# Mutating a minibinder against a Bacillus sigma-70 region 2 protein

The target is an RNA polymerase sigma-70 region 2 domain-containing protein from Bacillus.

Target sequence: MKAIPDAFACMARYLMEDDEASAELWNKVLLAAKKNGLGNDEEAILPAAVESLRVLMRKMKSSQPAKSPAAYFYVVIDRKLKLLKVHF

Starting minibinder sequence: MKLEEVKSILLELYAERGGEAAKGEVAGNLQIYRDENEDFDLSDEELQEIIDKLDKVFEAESPEELAKVIENAGFTEKHKEALLEMLKSIQ

Predicted structure:
Amino acid sequence: MKAIPDAFACMARYLMEDDEASAELWNKVLLAAKKNGLGNDEEAILPAAVESLRVLMRKMKSSQPAKSPAAYFYVVIDRKLKLLKVHF
Amino acid sequence: MKLEEVKSILLELYAERGGEAAKGEVAGNLQIYRDENEDFDLSDEELQEIIDKLDKVFEAESPEELAKVIENAGFTEKHKEALLEMLKSIQ
């Protein structure tokens, strides 16, 4: 489906091994983008989203994997997008 | 009155962000706060209990319903202490 960028989708599917869970992560990206005023700026959003997936991947491979991966991911992406909102 | 404080902060987040975003923010920040603060005493079991209750609480479809379900969610004193410590840190 074209709603999820290929770069993000490939990594998310590898990490979650479930299409529905992968789509949930992209929904968290969209929620965080809306919250931070970046709603349709994919070029700004996508690098942060991919990096946030890397952060989640490291957490899930750690000794204390996240109990709610999607919630953990949401805070990670929200924090990164908040930094992009530099002029307000 | 810890429950009233928890309720007030969660209602504010709900009003500002909607249920899905508020749930992610609270559950996500709780997990990250525990990672970042070694003195924060919250076991995996206690964390999961709080997350499960947050999942049910944020199914509420209005602020009025949310207030009621928070009161009836059965948050223990430990749950409320953990939530308040984390929530005050991110205000």

Every structure and outcome described here is a computed prediction, and none comes from measurement.

1. The A21G/Q31M design is predicted to bind far more weakly than its parent, the starting sequence. In the parent's helix 2, A21 grazes target Y74, while Q31 rests against target K67 and S68 and hydrogen-bonds to their backbone. The variant cannot be placed reliably on the target, so neither mutation can be singled out.

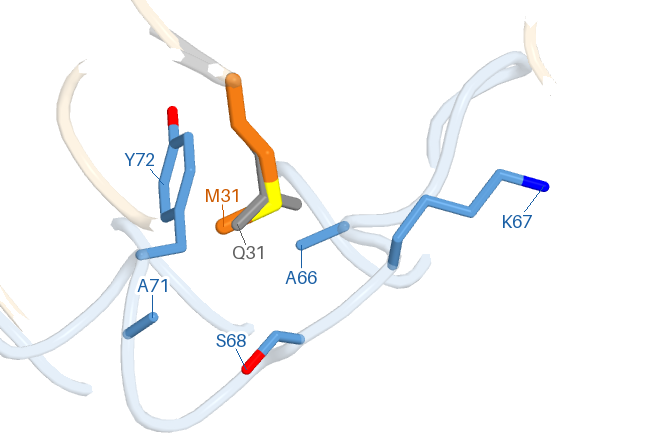
Q31M near target A66, K67, S68, A71 and Y72, with the old side chain gray, the new one orange and target residues blue. In every panel, a dashed line is a polar contact in that particular model; only those that persist from model to model count as bonds in the text.

2. For G24S with Q48S, the prediction is greatly improved binding. In helix 2, G24 only brushes the target, whereas serine hydrogen-bonds to target K28 and packs against Y74. Position 48, in helix 3, stays in marginal contact with target K67. The new side chain at 24 is the likelier source of the gain, though it is not tested alone. This design becomes the parent.

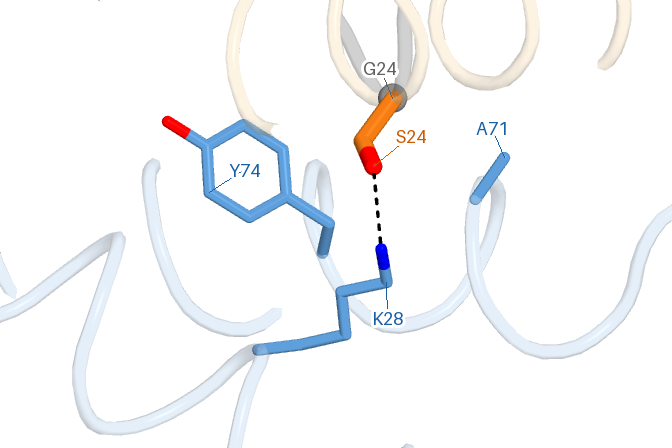
G24S beside target K28, A71 and Y74.

3. If you make E20Q and E25D in this parent, predicted binding drops sharply. E20, in helix 2, lies near the like-charged target E24 but forms a salt bridge with K28 and leans on L31; neutral glutamine scarcely reaches K28. Losing the charge pair may outweigh the contacts gained, D25 against target Y74 and a hydrogen bond from binder N29 to target R79.

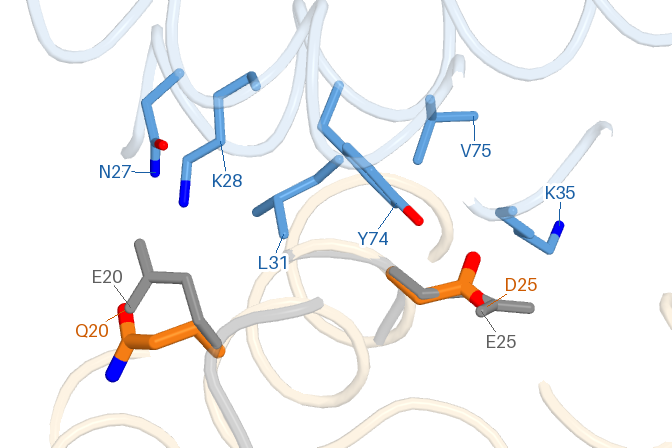
E20Q and E25D with target N27, K28, L31, K35, Y74 and V75.

4. Given Q31E and I32E, the binder is expected to bind much worse. In the parent, Q31 hydrogen-bonds to the target loop at K67 and S68, and I32, also in helix 2, lies against target Y72 and V75. No dependable complex emerges, but burying a carboxylate on that hydrophobic patch is plausibly costly.

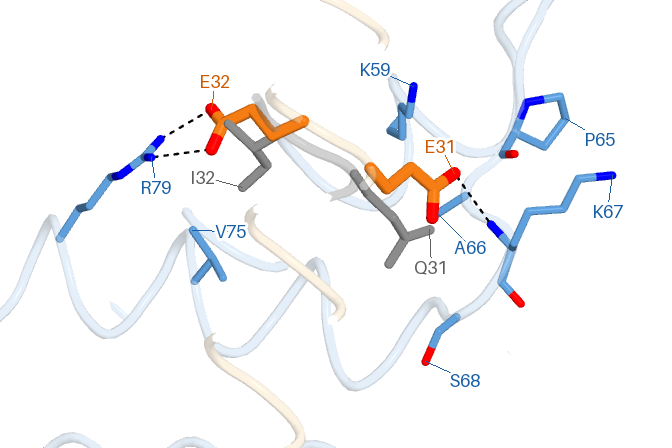
Q31E and I32E with target K59, K67, S68, V75 and R79.

5. Should S24L and I32K be made, recognition of the target is predicted to deteriorate severely. Leucine cannot form serine's hydrogen bond to target K28, and lysine brings a charge to the site facing target Y72 and V75. The binding geometry is uncertain, but as in design 4, a charge at 32 is a reasonable suspect.

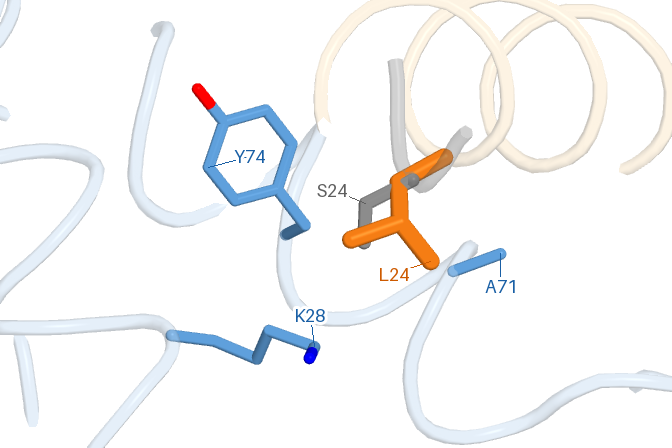
S24L beside target K28, A71 and Y74.

6. The pair S24G and Q31E underperforms the parent by a wide margin in the prediction. Glycine gives up the hydrogen bond to target K28 and the packing against Y74. E31 still hydrogen-bonds to the backbone of target K67, but no longer to that of S68. Binder E20 and I51 also lose their packing against target L31 and S68, respectively, so several losses may add up.

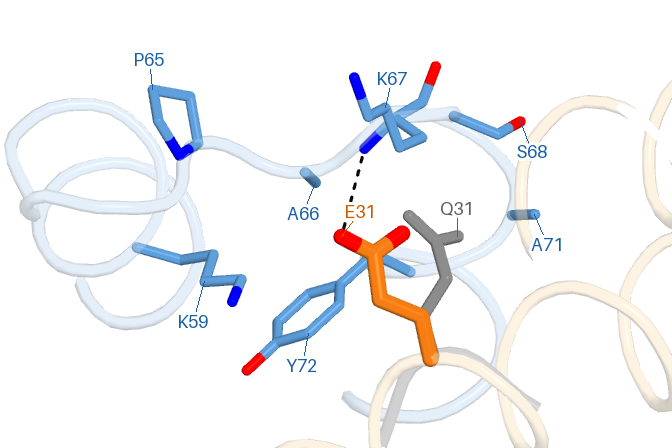
Q31E among target K59, A66, K67, S68 and Y72.

7. Compared with the parent, the A27R/I32Y design has far weaker predicted binding. In helix 2 of the parent, A27 just reaches target A71, and I32 sits on target Y72 and V75. Both replacements are bulkier and may crowd the target helix, although there is no reliable model of the complex to confirm it.

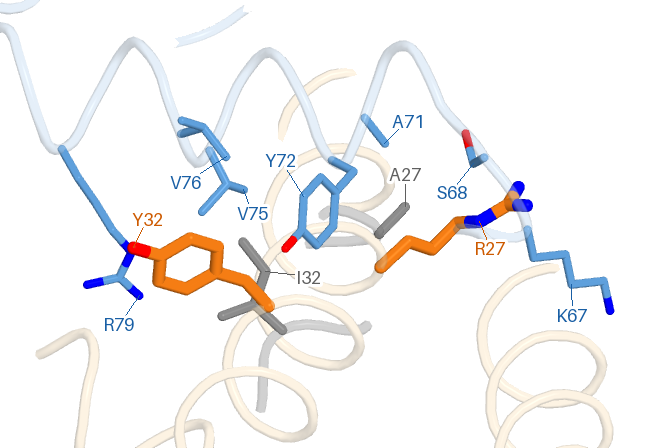
I32Y and A27R with target S68, A71, Y72, V75 and R79.

8. The computed result for S24T with S48Y is much poorer binding. Threonine keeps serine's contacts and adds packing against target K28 and A71, while tyrosine settles against target K67. Binder A21 replaces E20 against target L31, and binder I51 leaves target S68. These modest shifts do not explain so large a loss.

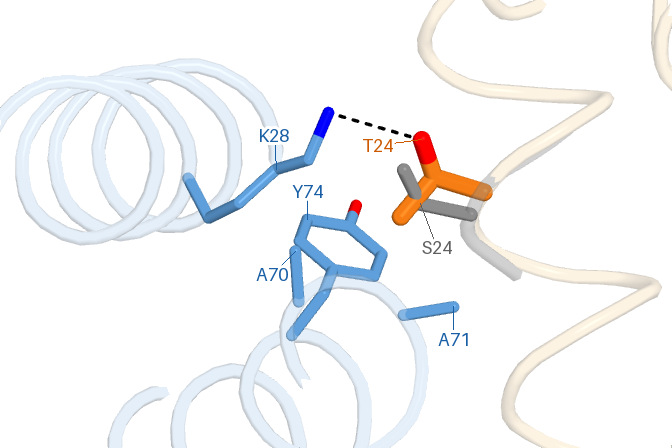
S24T beside target K28, A70, A71 and Y74.

9. If you make Q31M and E36T, modelled binding falls steeply. Methionine trades glutamine's backbone hydrogen bonds for broad packing across target A66, K67, S68, A71 and Y72. In helix 2, E36 forms a salt bridge with target R79, whereas threonine finds no lasting contact. The missing salt bridge is a plausible cause.

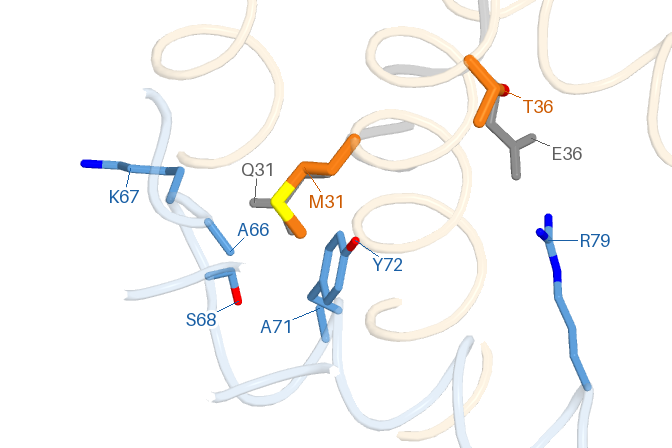
Q31M and E36T with target A66, K67, S68, A71, Y72 and R79.

10. Given A21E and S24D, the binder is expected to bind about as well as the parent. Position 21 remains at the fringe of target L31 and Y74. Aspartate makes a salt bridge to target K28 in place of serine's hydrogen bond and packs against K28, A71 and Y74. Binder N29 and D35 gain hydrogen bonds to target R79 and Y72, respectively, while binder E20 slips off target L31. With no clear net gain, the parent stays.

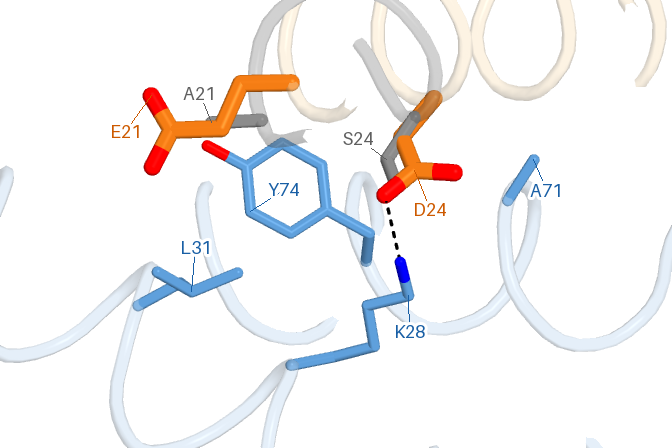
S24D and A21E with target K28, L31, A71 and Y74.

11. Should E25K and Q31S be made, predicted recognition deteriorates greatly, and no trustworthy complex is found. The parent's E25 lightly touches target K35, Y74 and V75, so a lysine there might be repelled by K35. Serine may also be too short to reach the target backbone at K67 and S68 as Q31 does.

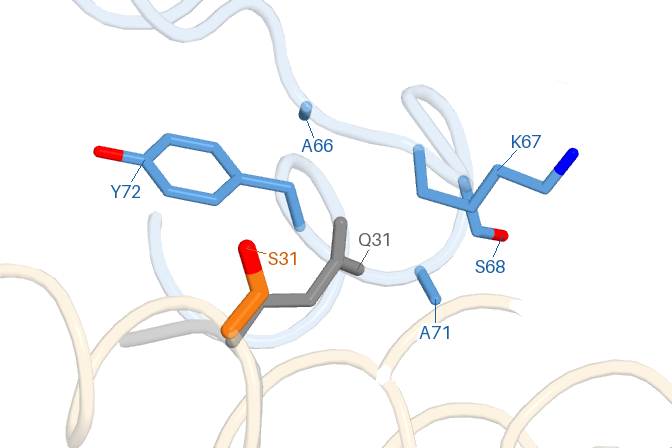
Q31S near target A66, K67, S68, A71 and Y72.

12. The combination of G28V and L47Q falls far short of the parent in predicted binding. G28, in helix 2, skims target A71, Y72 and V75, and L47, in helix 3, rests on target K67. The variant's placement is uncertain, but valine may hold the helices apart where glycine lets them approach, and polar glutamine may pack less well than leucine.

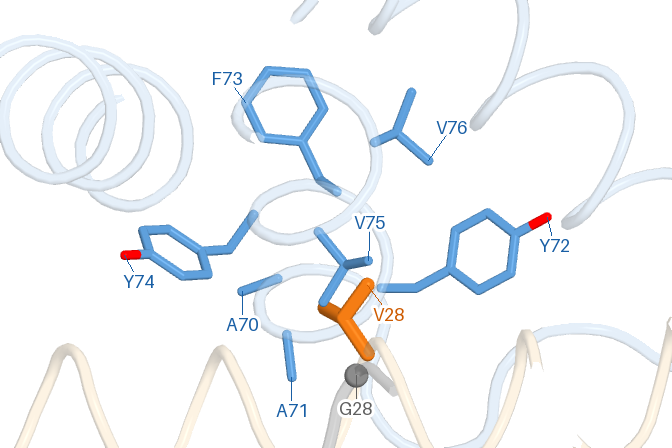
G28V laid onto the parent's pose, with target A71, Y72, Y74 and V75.

13. Against the parent, the R17E/E36R design is predicted to bind far more weakly. In helix 1, glutamate turns a like-charge encounter with target K35 into a salt bridge, and binder E25 pairs with K35 too. At 36 the reverse happens: arginine replaces the salt bridge to target R79 with a like-charge approach. Together with design 9, this suggests that pairing with R79 matters more.

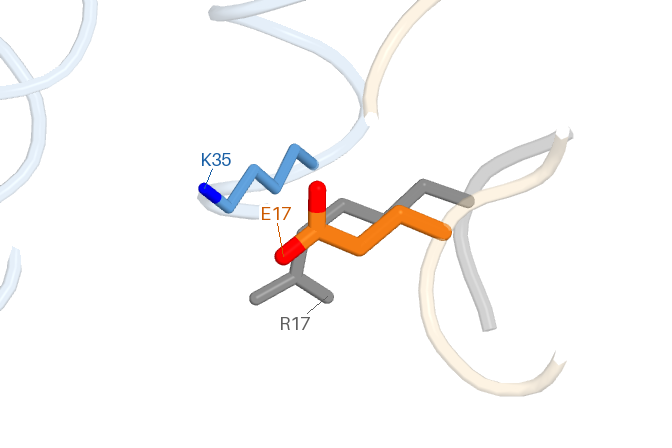
R17E beside target K35.

14. For A27I with Q31M, the prediction is improved binding. Isoleucine packs against target A71, which alanine hardly reaches, and methionine spreads over target A66, K67, S68, A71 and Y72. Binder S48 gains a hydrogen bond to target K67, while binder I51 leaves S68. Added nonpolar contact seems to repay the loss of glutamine's hydrogen bonds. Q31M also appears in designs 1 and 9, so its partner mutation evidently matters. This design becomes the parent.

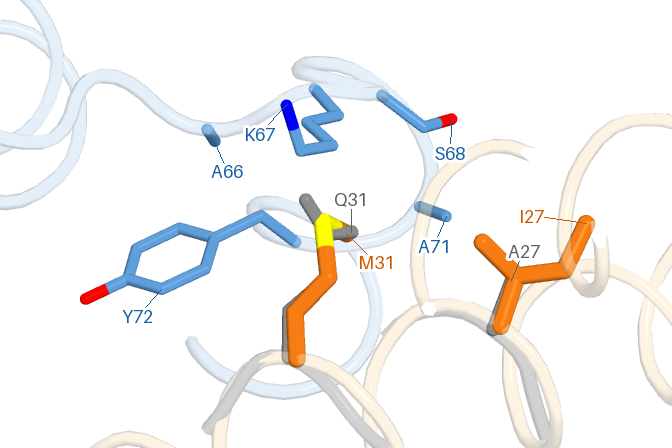
Q31M and A27I with target A66, K67, S68, A71 and Y72.

15. If you make E25W and M31N in the new parent, predicted binding goes down sharply. Tryptophan lies against target Y74, as glutamate does, but the shorter, polar asparagine keeps only target A66 and Y72. Binder R17 loses its packing against target K35, and binder E20 its contacts with target N27 and L31. These losses probably outweigh the new contacts made by binder S24, N29 and I32.

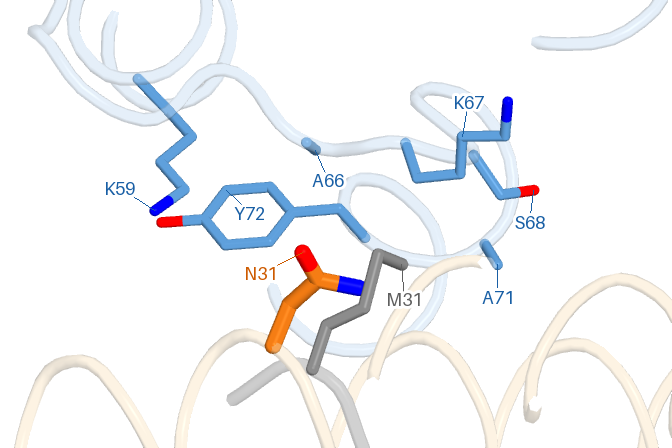
M31N among target K59, A66, K67, S68, A71 and Y72.

16. Given S24G and E25Y, the binder is expected to bind far worse. Glycine removes the side chain that hydrogen-bonds to target K28 and touches Y74, and tyrosine puts a large ring where E25 meets that same Y74. The complex cannot be modelled with confidence, but the result echoes design 6, which also carries S24G.

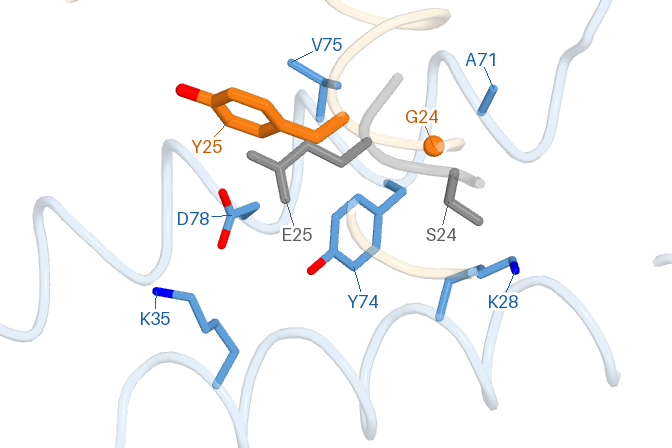
S24G and E25Y with target K28, K35, A71, Y74, V75 and D78.

17. Should S24L and E25M be made, predicted recognition continues essentially unaltered. Leucine loses the hydrogen bond to target K28 but packs against K28, A71 and Y74, and methionine keeps the contact with target Y74. Packing can apparently stand in for that hydrogen bond, which points toward I32K as the liability in design 5. The parent is retained.

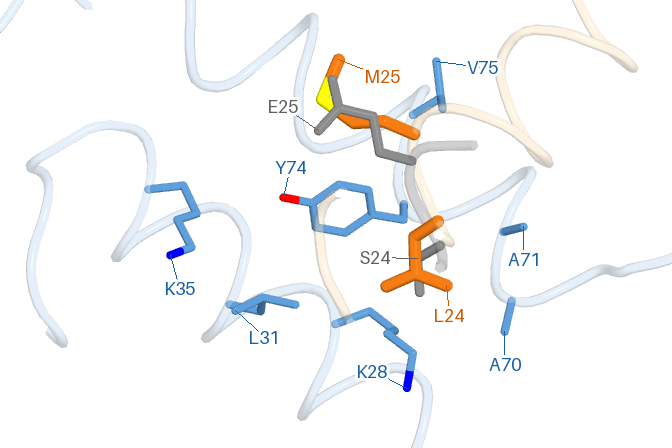
S24L and E25M with target K28, L31, K35, A71, Y74 and V75.

The best design overall is design 14, which carries G24S, A27I, Q31M and Q48S. Its interface is modelled with confidence, and it is predicted to bind far better than the starting sequence.

Final sequence: MKLEEVKSILLELYAERGGEAAKSEVIGNLMIYRDENEDFDLSDEELSEIIDKLDKVFEAESPEELAKVIENAGFTEKHKEALLEMLKSIQ

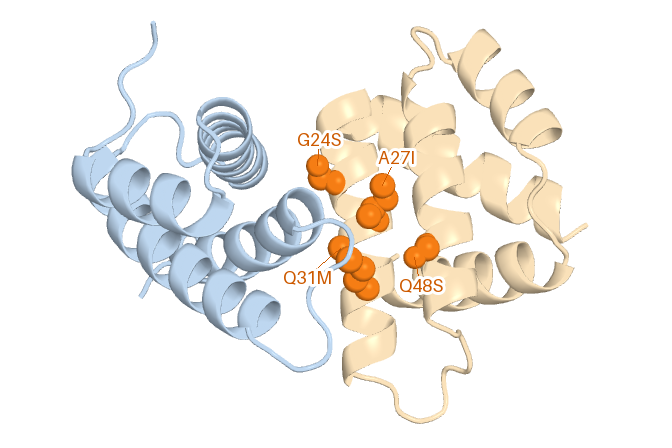
The final complex, with the target pale blue, the binder pale orange and the side chains that differ from the start as orange spheres.

The predictions favor a binder whose helix 2 lays nonpolar side chains on the target: I27 on target A71, M31 across the target's A66–S68 loop, A71 and Y72, and I32 on target Y72 and V75. Position 24 appears to need a side chain that reaches target K28 and Y74; serine serves, and aspartate and leucine are tolerated in the pairs tried. Around this core, binder E20, D35 and E36 supply acids for target K28, K59 and R79, respectively, while D44, L47, S48 and I51 of helix 3 gather around target K67.

Because the mutations come in pairs, lessons about single positions remain inferences. With that caution, the predictions favor keeping the acids at binder positions 20 and 36 and the glycine at 28, and avoiding glycine at 24, short polar or acidic side chains at 31, and a charge or aromatic ring at 32.